The starting design is an antibody Fv set against an acidic face of a DUF4183 domain-containing protein from Bacillaceae. Every structure and every effect on binding described here is computed, not measured.

Target sequence: MAIIKPFLDAQRFAATIGDGTPDGDDLDFVFADTTPDAGLTAFPTVFASYNLYVNGVLQLDAESTFDGTTLTIIDGNLQNAGVPITIEFLVN

Starting design: VH: EVQLQQSGAELVRPGASVKLSCKASGYSATVPSFHWVKQTPVHGLEWIGAIYPYRGYTVYNQKFKGKATLTADISSTTAYMELRSLTSEDSAVYFCISRDAINGTKYWGQGTTLTVSS VL: DIVMTQSPSSLAVSAGEKVTLSCKSSQSLSYSDDGKNDLAWYQQKPGLSPTLLIYWTSTRDSGVPDRFTGSGSGTDFTLTITSVQAEDLAVYYCKQSYSGYTFGGGTKLEIK

Numbering is sequential along each chain; H: and L: mark the binder's heavy and light chains, and unprefixed residues are the target's. The light chain covers the stretch from Thr21 to Asp25, where L:Lys95 and H:Lys106 pair with Asp25 and H:Arg99 meets neighboring Asp26. H:Ser33 and H:His35 hydrogen-bond to Asp75, while CDR-H2 reaches across to Gln59 and Leu60. Each design is built on and compared with the best so far, the incumbent.

The first mutation, H:R99S, replaces the CDR-H3 arginine that forms a salt bridge with Asp26. Predicted affinity falls. No reliable pose emerges, but serine presumably lacks both the reach and the charge to engage that carboxylate.

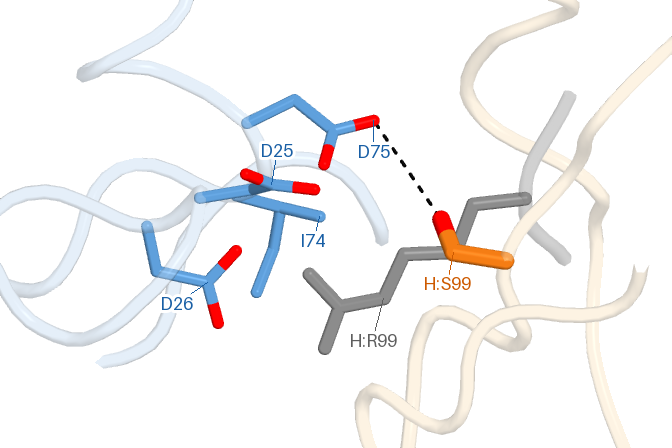
H:R99S near Asp25, Asp26 and Asp75, with the old side chain gray, the new one orange and target residues blue. Throughout, dashed lines are the polar contacts of just the one model drawn; a bond that most other predictions lack is treated as absent in the text.

H:R99Y trades the same partner of Asp26 for an aromatic ring. The calculation disfavors it and leaves the binder's placement uncertain. Bulk and a hydroxyl apparently cannot stand in for arginine.

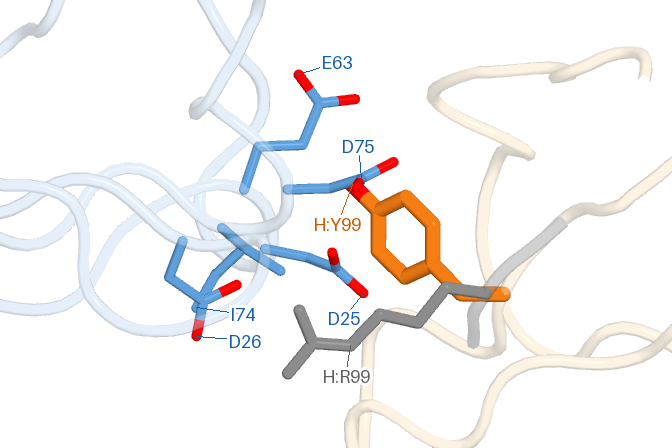
H:R99Y laid onto the incumbent's pose, near Asp26, Glu63 and Asp75.

In CDR-L1, L:Y31W enlarges the ring resting against Thr21 and Pro22. The modelled interaction gets weaker. There is no dependable geometry to inspect, though the indole may fit this strand less well.

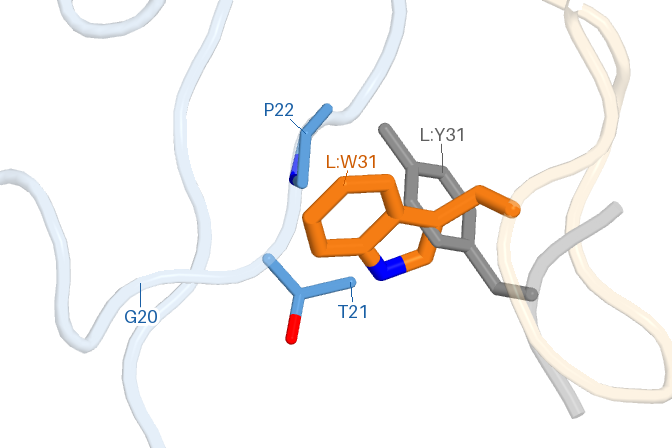
L:Y31W beside Gly20, Thr21 and Pro22.

L:Y31S removes the ring over Thr21 and Pro22 altogether. This is also expected to hurt, again without a settled pose. Aromatic rings stack well on proline, and serine probably gives up that surface.

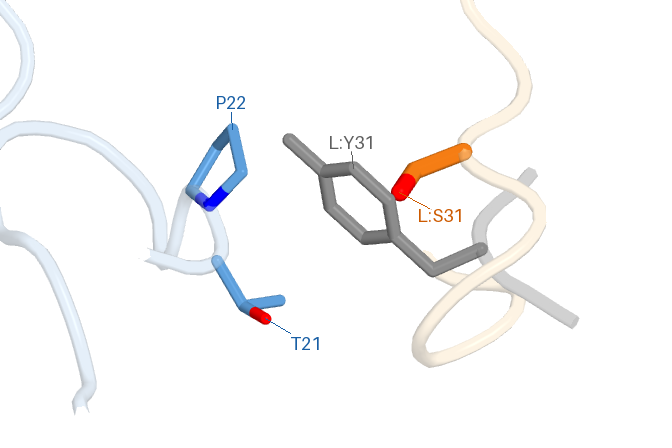
L:Y31S with Thr21 and Pro22.

The next design combines H:Y54W, H:R55T and L:S97Q. The tyrosine lies against Leu60, the arginine hydrogen-bonds to Gln59 and the Ile74 backbone, and the serine's backbone bonds to Asn77. Predicted affinity drops. With no trustworthy pose and the mutations made together, the cause stays open.

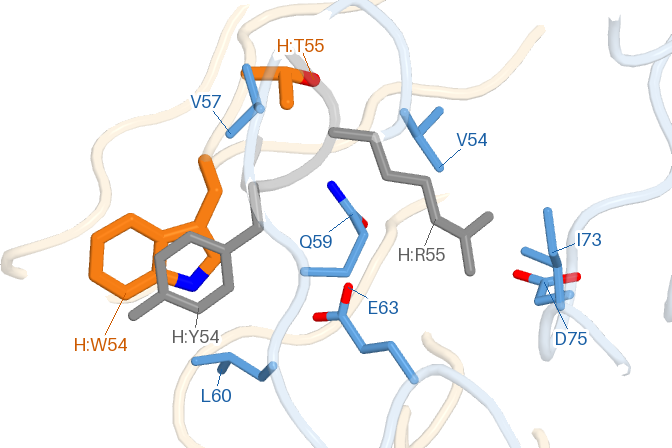
H:R55T and H:Y54W laid onto the incumbent's pose, near Gln59, Leu60 and Glu63.

H:Y54R changes only the tyrosine lying against Leu60. The modelled interaction gets much stronger, and this design becomes the incumbent. The arginine keeps the Leu60 contact and adds a hydrogen bond to the Leu58 backbone; elsewhere, the H:Arg55 backbone engages Asn55 and L:Trp56 loses its bond to Asp23. Arginine plausibly suits the site because its stem can cover leucine while its tip brings hydrogen-bond donors and positive charge to an acidic target.

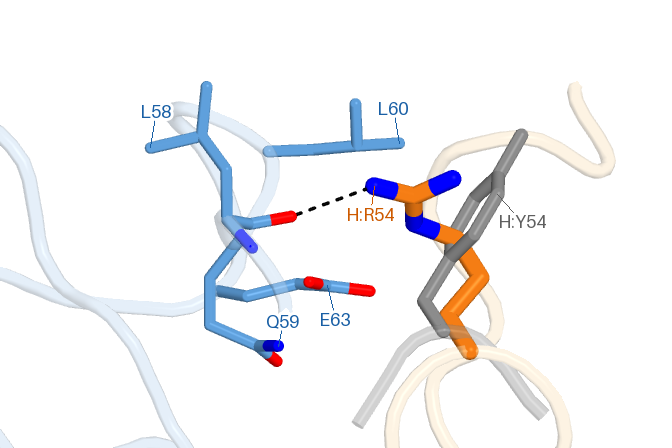
H:Y54R among Leu58, Gln59, Leu60 and Glu63.

H:A29V, H:Y57R and L:Y31I come together. In the incumbent, H:Ala29 grazes Leu60 and Glu63, H:Tyr57 leans on Gln79 and Val83, and L:Tyr31 covers Pro22. The combination is strongly disfavored by the calculation. Losing either ring could matter, but no well-defined complex is available to show it.

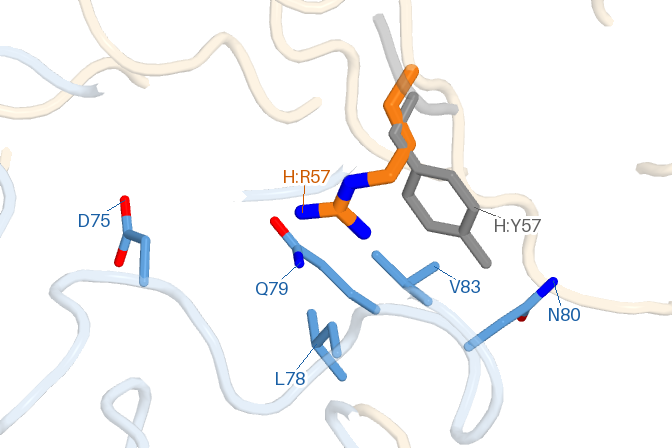
H:Y57R laid onto the incumbent's pose, near Gln79, Asn80 and Val83.

Another design joins H:A29V to H:R54Y and L:G100R. The alanine skims Leu60 and Glu63, the arginine holds Leu58 and Leu60, and the glycine just reaches Leu78. Predicted affinity falls. L:Arg100 hydrogen-bonds to Asn77 and Asn80, but H:Val29 finds no stable partner and H:Tyr54 keeps only Leu60. Undoing the earlier gain at H:54 is a likely contributor.

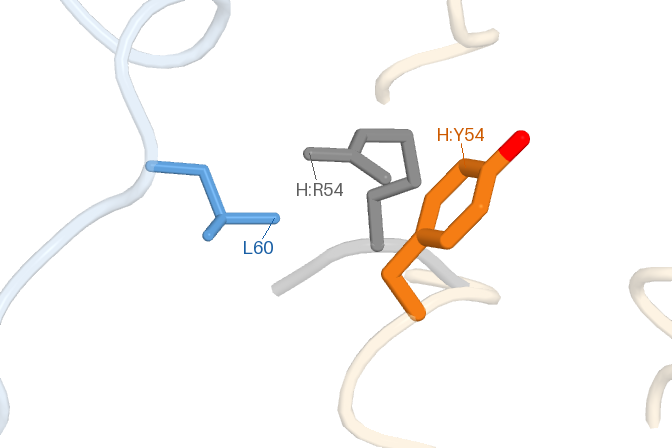
H:R54Y beside Leu60, with the incumbent laid onto the new pose.

H:R99K keeps the charge of an arginine that now bridges Asp26 and Asp75. The modelled interaction gets far weaker, and no convincing pose is found. Taken with serine and tyrosine, this suggests a need for the guanidinium group itself, whose broad, flat array of donors can span neighboring carboxylates.

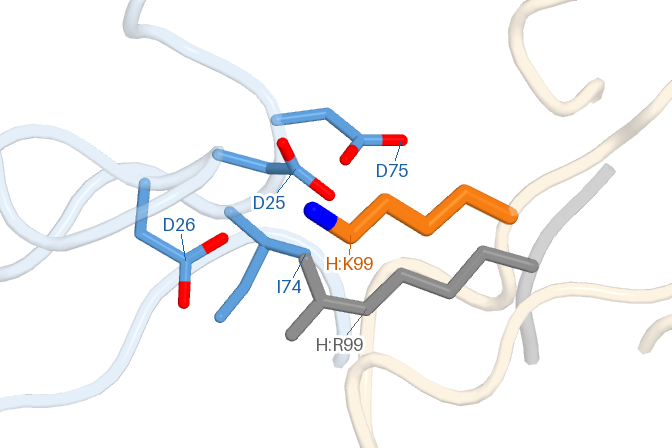
H:R99K laid onto the incumbent's pose, near Asp25, Asp26 and Asp75.

H:Y52E, L:D38A and L:G100E alter a tyrosine against Asp75 and Gln79, an aspartate bonded to the Gly24 backbone, and the glycine near Leu78. Together they are expected to hurt badly. None of the new residues makes a lasting contact, and H:Arg55 loses its bonds to Asn55 and Asp75. Lost packing and repulsion between the glutamates and this acidic surface may both contribute.

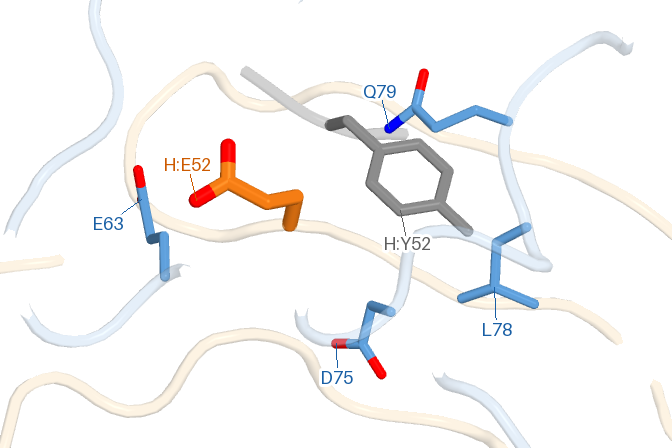
H:Y52E with Glu63, Asp75, Leu78 and Gln79.

H:Y52I puts a branched aliphatic side chain in place of that ring against Asp75 and Gln79. Predicted affinity rises sharply, making this the incumbent. Isoleucine retains those neighbors and adds Leu78, while H:His35 also meets Leu78 and H:Pro32 meets Ile74. Some H:Arg55 and H:Tyr57 contacts go, so the gain probably comes from a snugger fit around these hydrophobic residues.

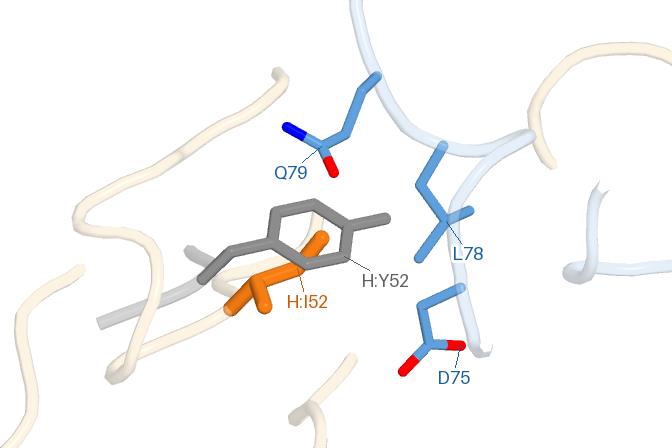
H:Y52I with Asp75, Leu78 and Gln79.

H:R55G deletes a side chain that lies along Val54 and Gln59 and hydrogen-bonds to Gln59, Gln79 and the Ile74 backbone. The calculation heavily disfavors it. Glycine holds on to nothing, which suggests that the arginine matters as a tie between separate target loops; added backbone flexibility may also cost something.

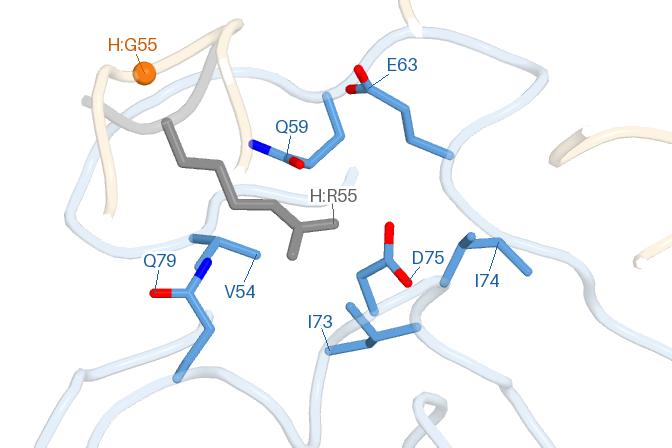
H:R55G amid Val54, Gln59, Ile74 and Gln79.

In CDR-H3, H:A101Y extends an alanine that only brushes Ala62 and Ile74. Predicted affinity is essentially unchanged, and the incumbent stays. The ring contacts Glu63, Ile74 and Asp75, with a hydrogen bond to Asp75, while H:Thr30 gains Glu63 and H:Pro32 loses Ile74. The contacts alone do not explain why this brings no benefit.

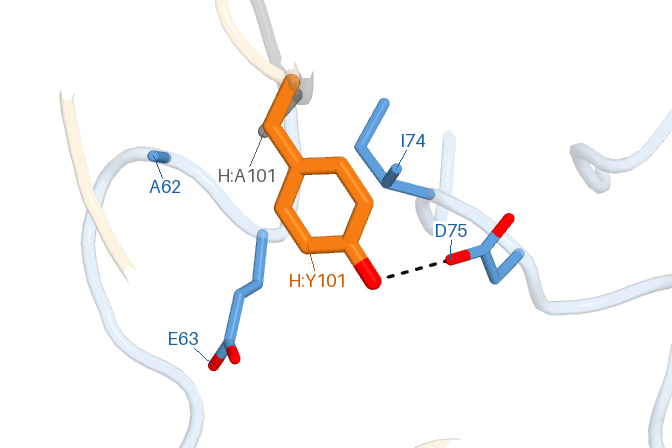
H:A101Y near Ala62, Glu63, Ile74 and Asp75.

H:Y57R, now on its own, replaces a ring that rests on Gln79 and Asn80 and bonds to the Asn80 backbone. The modelled interaction weakens greatly. The arginine bonds to the Leu78 backbone instead, and both H:Ile52 and H:Arg55 lose some of their former packing. The ring seems to help seat CDR-H2 in a way that extra charge cannot.

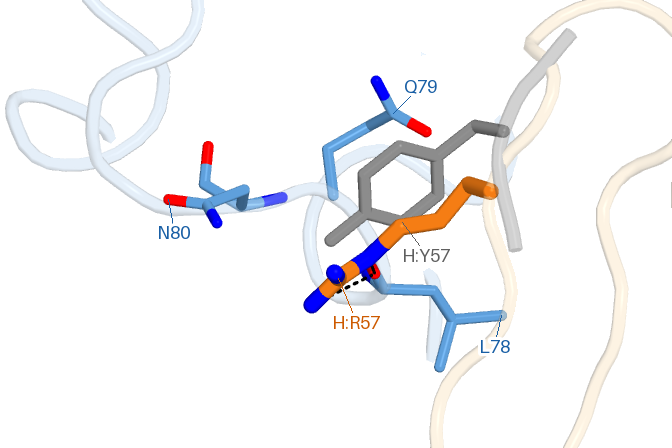
H:Y57R beside Leu78, Gln79 and Asn80.

H:I52Q places a polar amide where isoleucine nestles among Asp75, Leu78 and Gln79. It is disfavored by the calculation. Glutamine hydrogen-bonds to the Asp75 backbone but gives up the packing, and H:Pro32 leaves Ile74. Compact nonpolar contact appears to be worth more here than a hydrogen bond.

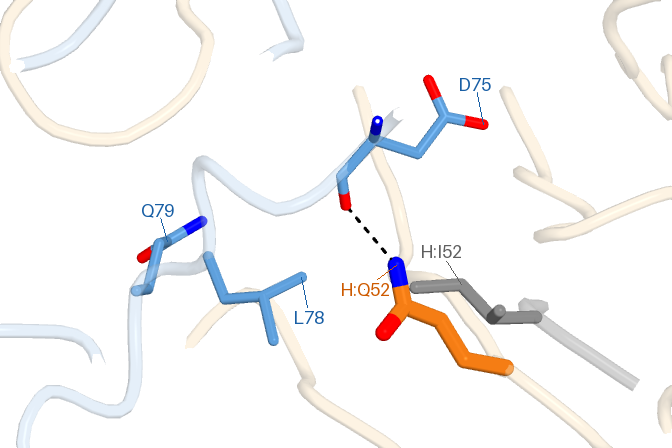
H:I52Q with Asp75, Leu78 and Gln79.

H:Y57N shortens the side chain spanning Gln79 and Asn80. Predicted affinity declines. Asparagine bonds to Gln79 and the Leu78 backbone but lets go of Asn80, and L:Asp38 ends up near the like-charged Asp23. As with arginine, new polar contacts seem a poor exchange for the ring.

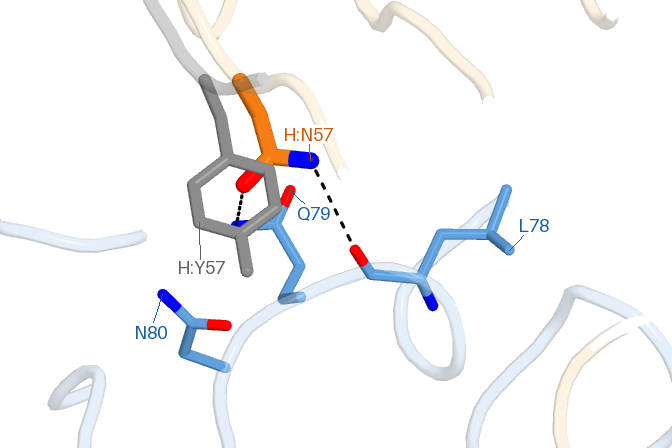
H:Y57N beside Leu78, Gln79 and Asn80.

H:A101Y returns alongside L:D34R and L:D38L. The alanine lightly touches Ala62 and Ile74, L:Asp34 has no regular partner, and L:Asp38 now only skirts Gly24. The calculation favors this design, and it becomes the incumbent. H:Tyr101 repeats its earlier contacts. L:Arg34 forms a salt bridge with Asp33, bonds to Thr21 and lies against Val30, while L:Leu38 covers Pro22, Asp23 and Gly24. Since H:A101Y alone is neutral, the gain likely involves replacing the light-chain aspartates facing an acidic surface, though their shares, and any cooperation with the tyrosine, are unresolved.

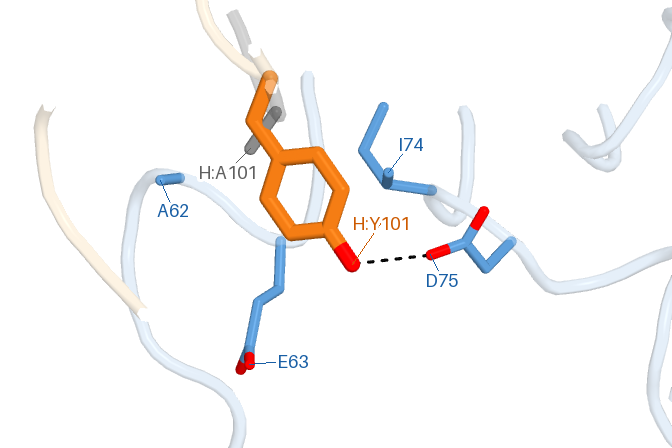
H:A101Y with Ala62, Glu63, Ile74 and Asp75.

H:I52R, L:D33I and L:K36R change the isoleucine among Asp75, Leu78 and Gln79, an aspartate with no persistent contact, and a lysine paired with Asp23. Predicted affinity falls steeply. L:Arg36 pairs with Asp23 and Asp28, L:Ile33 stays unengaged, and H:Arg52 turns to Glu63. So does H:Arg55, abandoning its bonds to Ile74 and Gln79. The new salt bridges apparently fail to repay the disruption around CDR-H2, though no single mutation can be blamed.

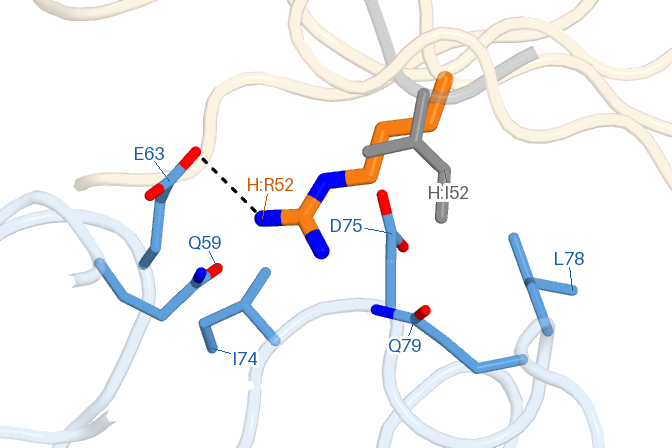
H:I52R among Glu63, Ile74, Asp75, Leu78 and Gln79.

The best design overall carries H:Y52I, H:Y54R, H:A101Y, L:D34R and L:D38L. Its interface is modelled with confidence, and its predicted binding is far stronger than that of the starting design.

Final design: VH: EVQLQQSGAELVRPGASVKLSCKASGYSATVPSFHWVKQTPVHGLEWIGAIIPRRGYTVYNQKFKGKATLTADISSTTAYMELRSLTSEDSAVYFCISRDYINGTKYWGQGTTLTVSS VL: DIVMTQSPSSLAVSAGEKVTLSCKSSQSLSYSDRGKNLLAWYQQKPGLSPTLLIYWTSTRDSGVPDRFTGSGSGTDFTLTITSVQAEDLAVYYCKQSYSGYTFGGGTKLEIK

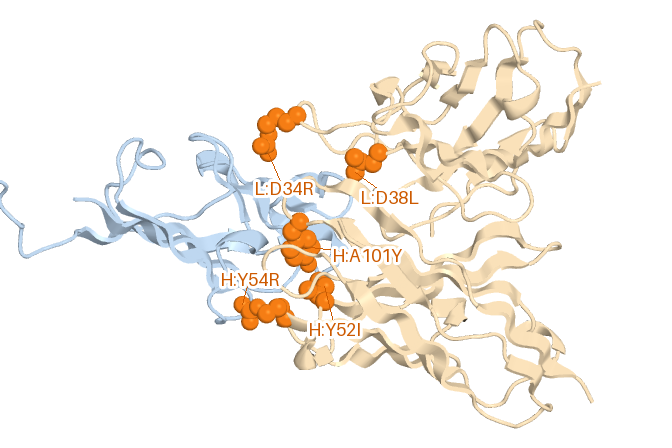
The whole final complex, with the target pale blue, the binder pale orange and side chains that differ from the start as orange spheres.

For this target, the predictions favor well-placed arginines combined with close packing. CDR-H2 supplies the largest gains: arginine at H:54, which ends up against Leu60 and paired with Glu63, and a compact hydrophobe, isoleucine, at H:52 against Leu78. Beside them, H:55 calls for an arginine linking Gln59, Ile74 and Gln79, and H:57 for a tyrosine along Gln79 and Asn80. Arginine is preferred at H:99, between Asp26 and Asp75, even over lysine.

On the light chain, the predictions favor tyrosine at L:31 over Pro22. Arginine at L:34 and leucine at L:38 are supported only as a set with H:Tyr101. H:Lys106 and L:Tyr101 hold Asp25 in the final model, although no alternatives are tested there.

The calculations argue against shortening the anchoring arginines, replacing the tyrosines at H:57 and L:31, putting polar or charged side chains at H:52 and, more tentatively, adding acidic residues to the interface. Even on so acidic a surface, a new salt bridge or hydrogen bond is not expected to help when it displaces good packing.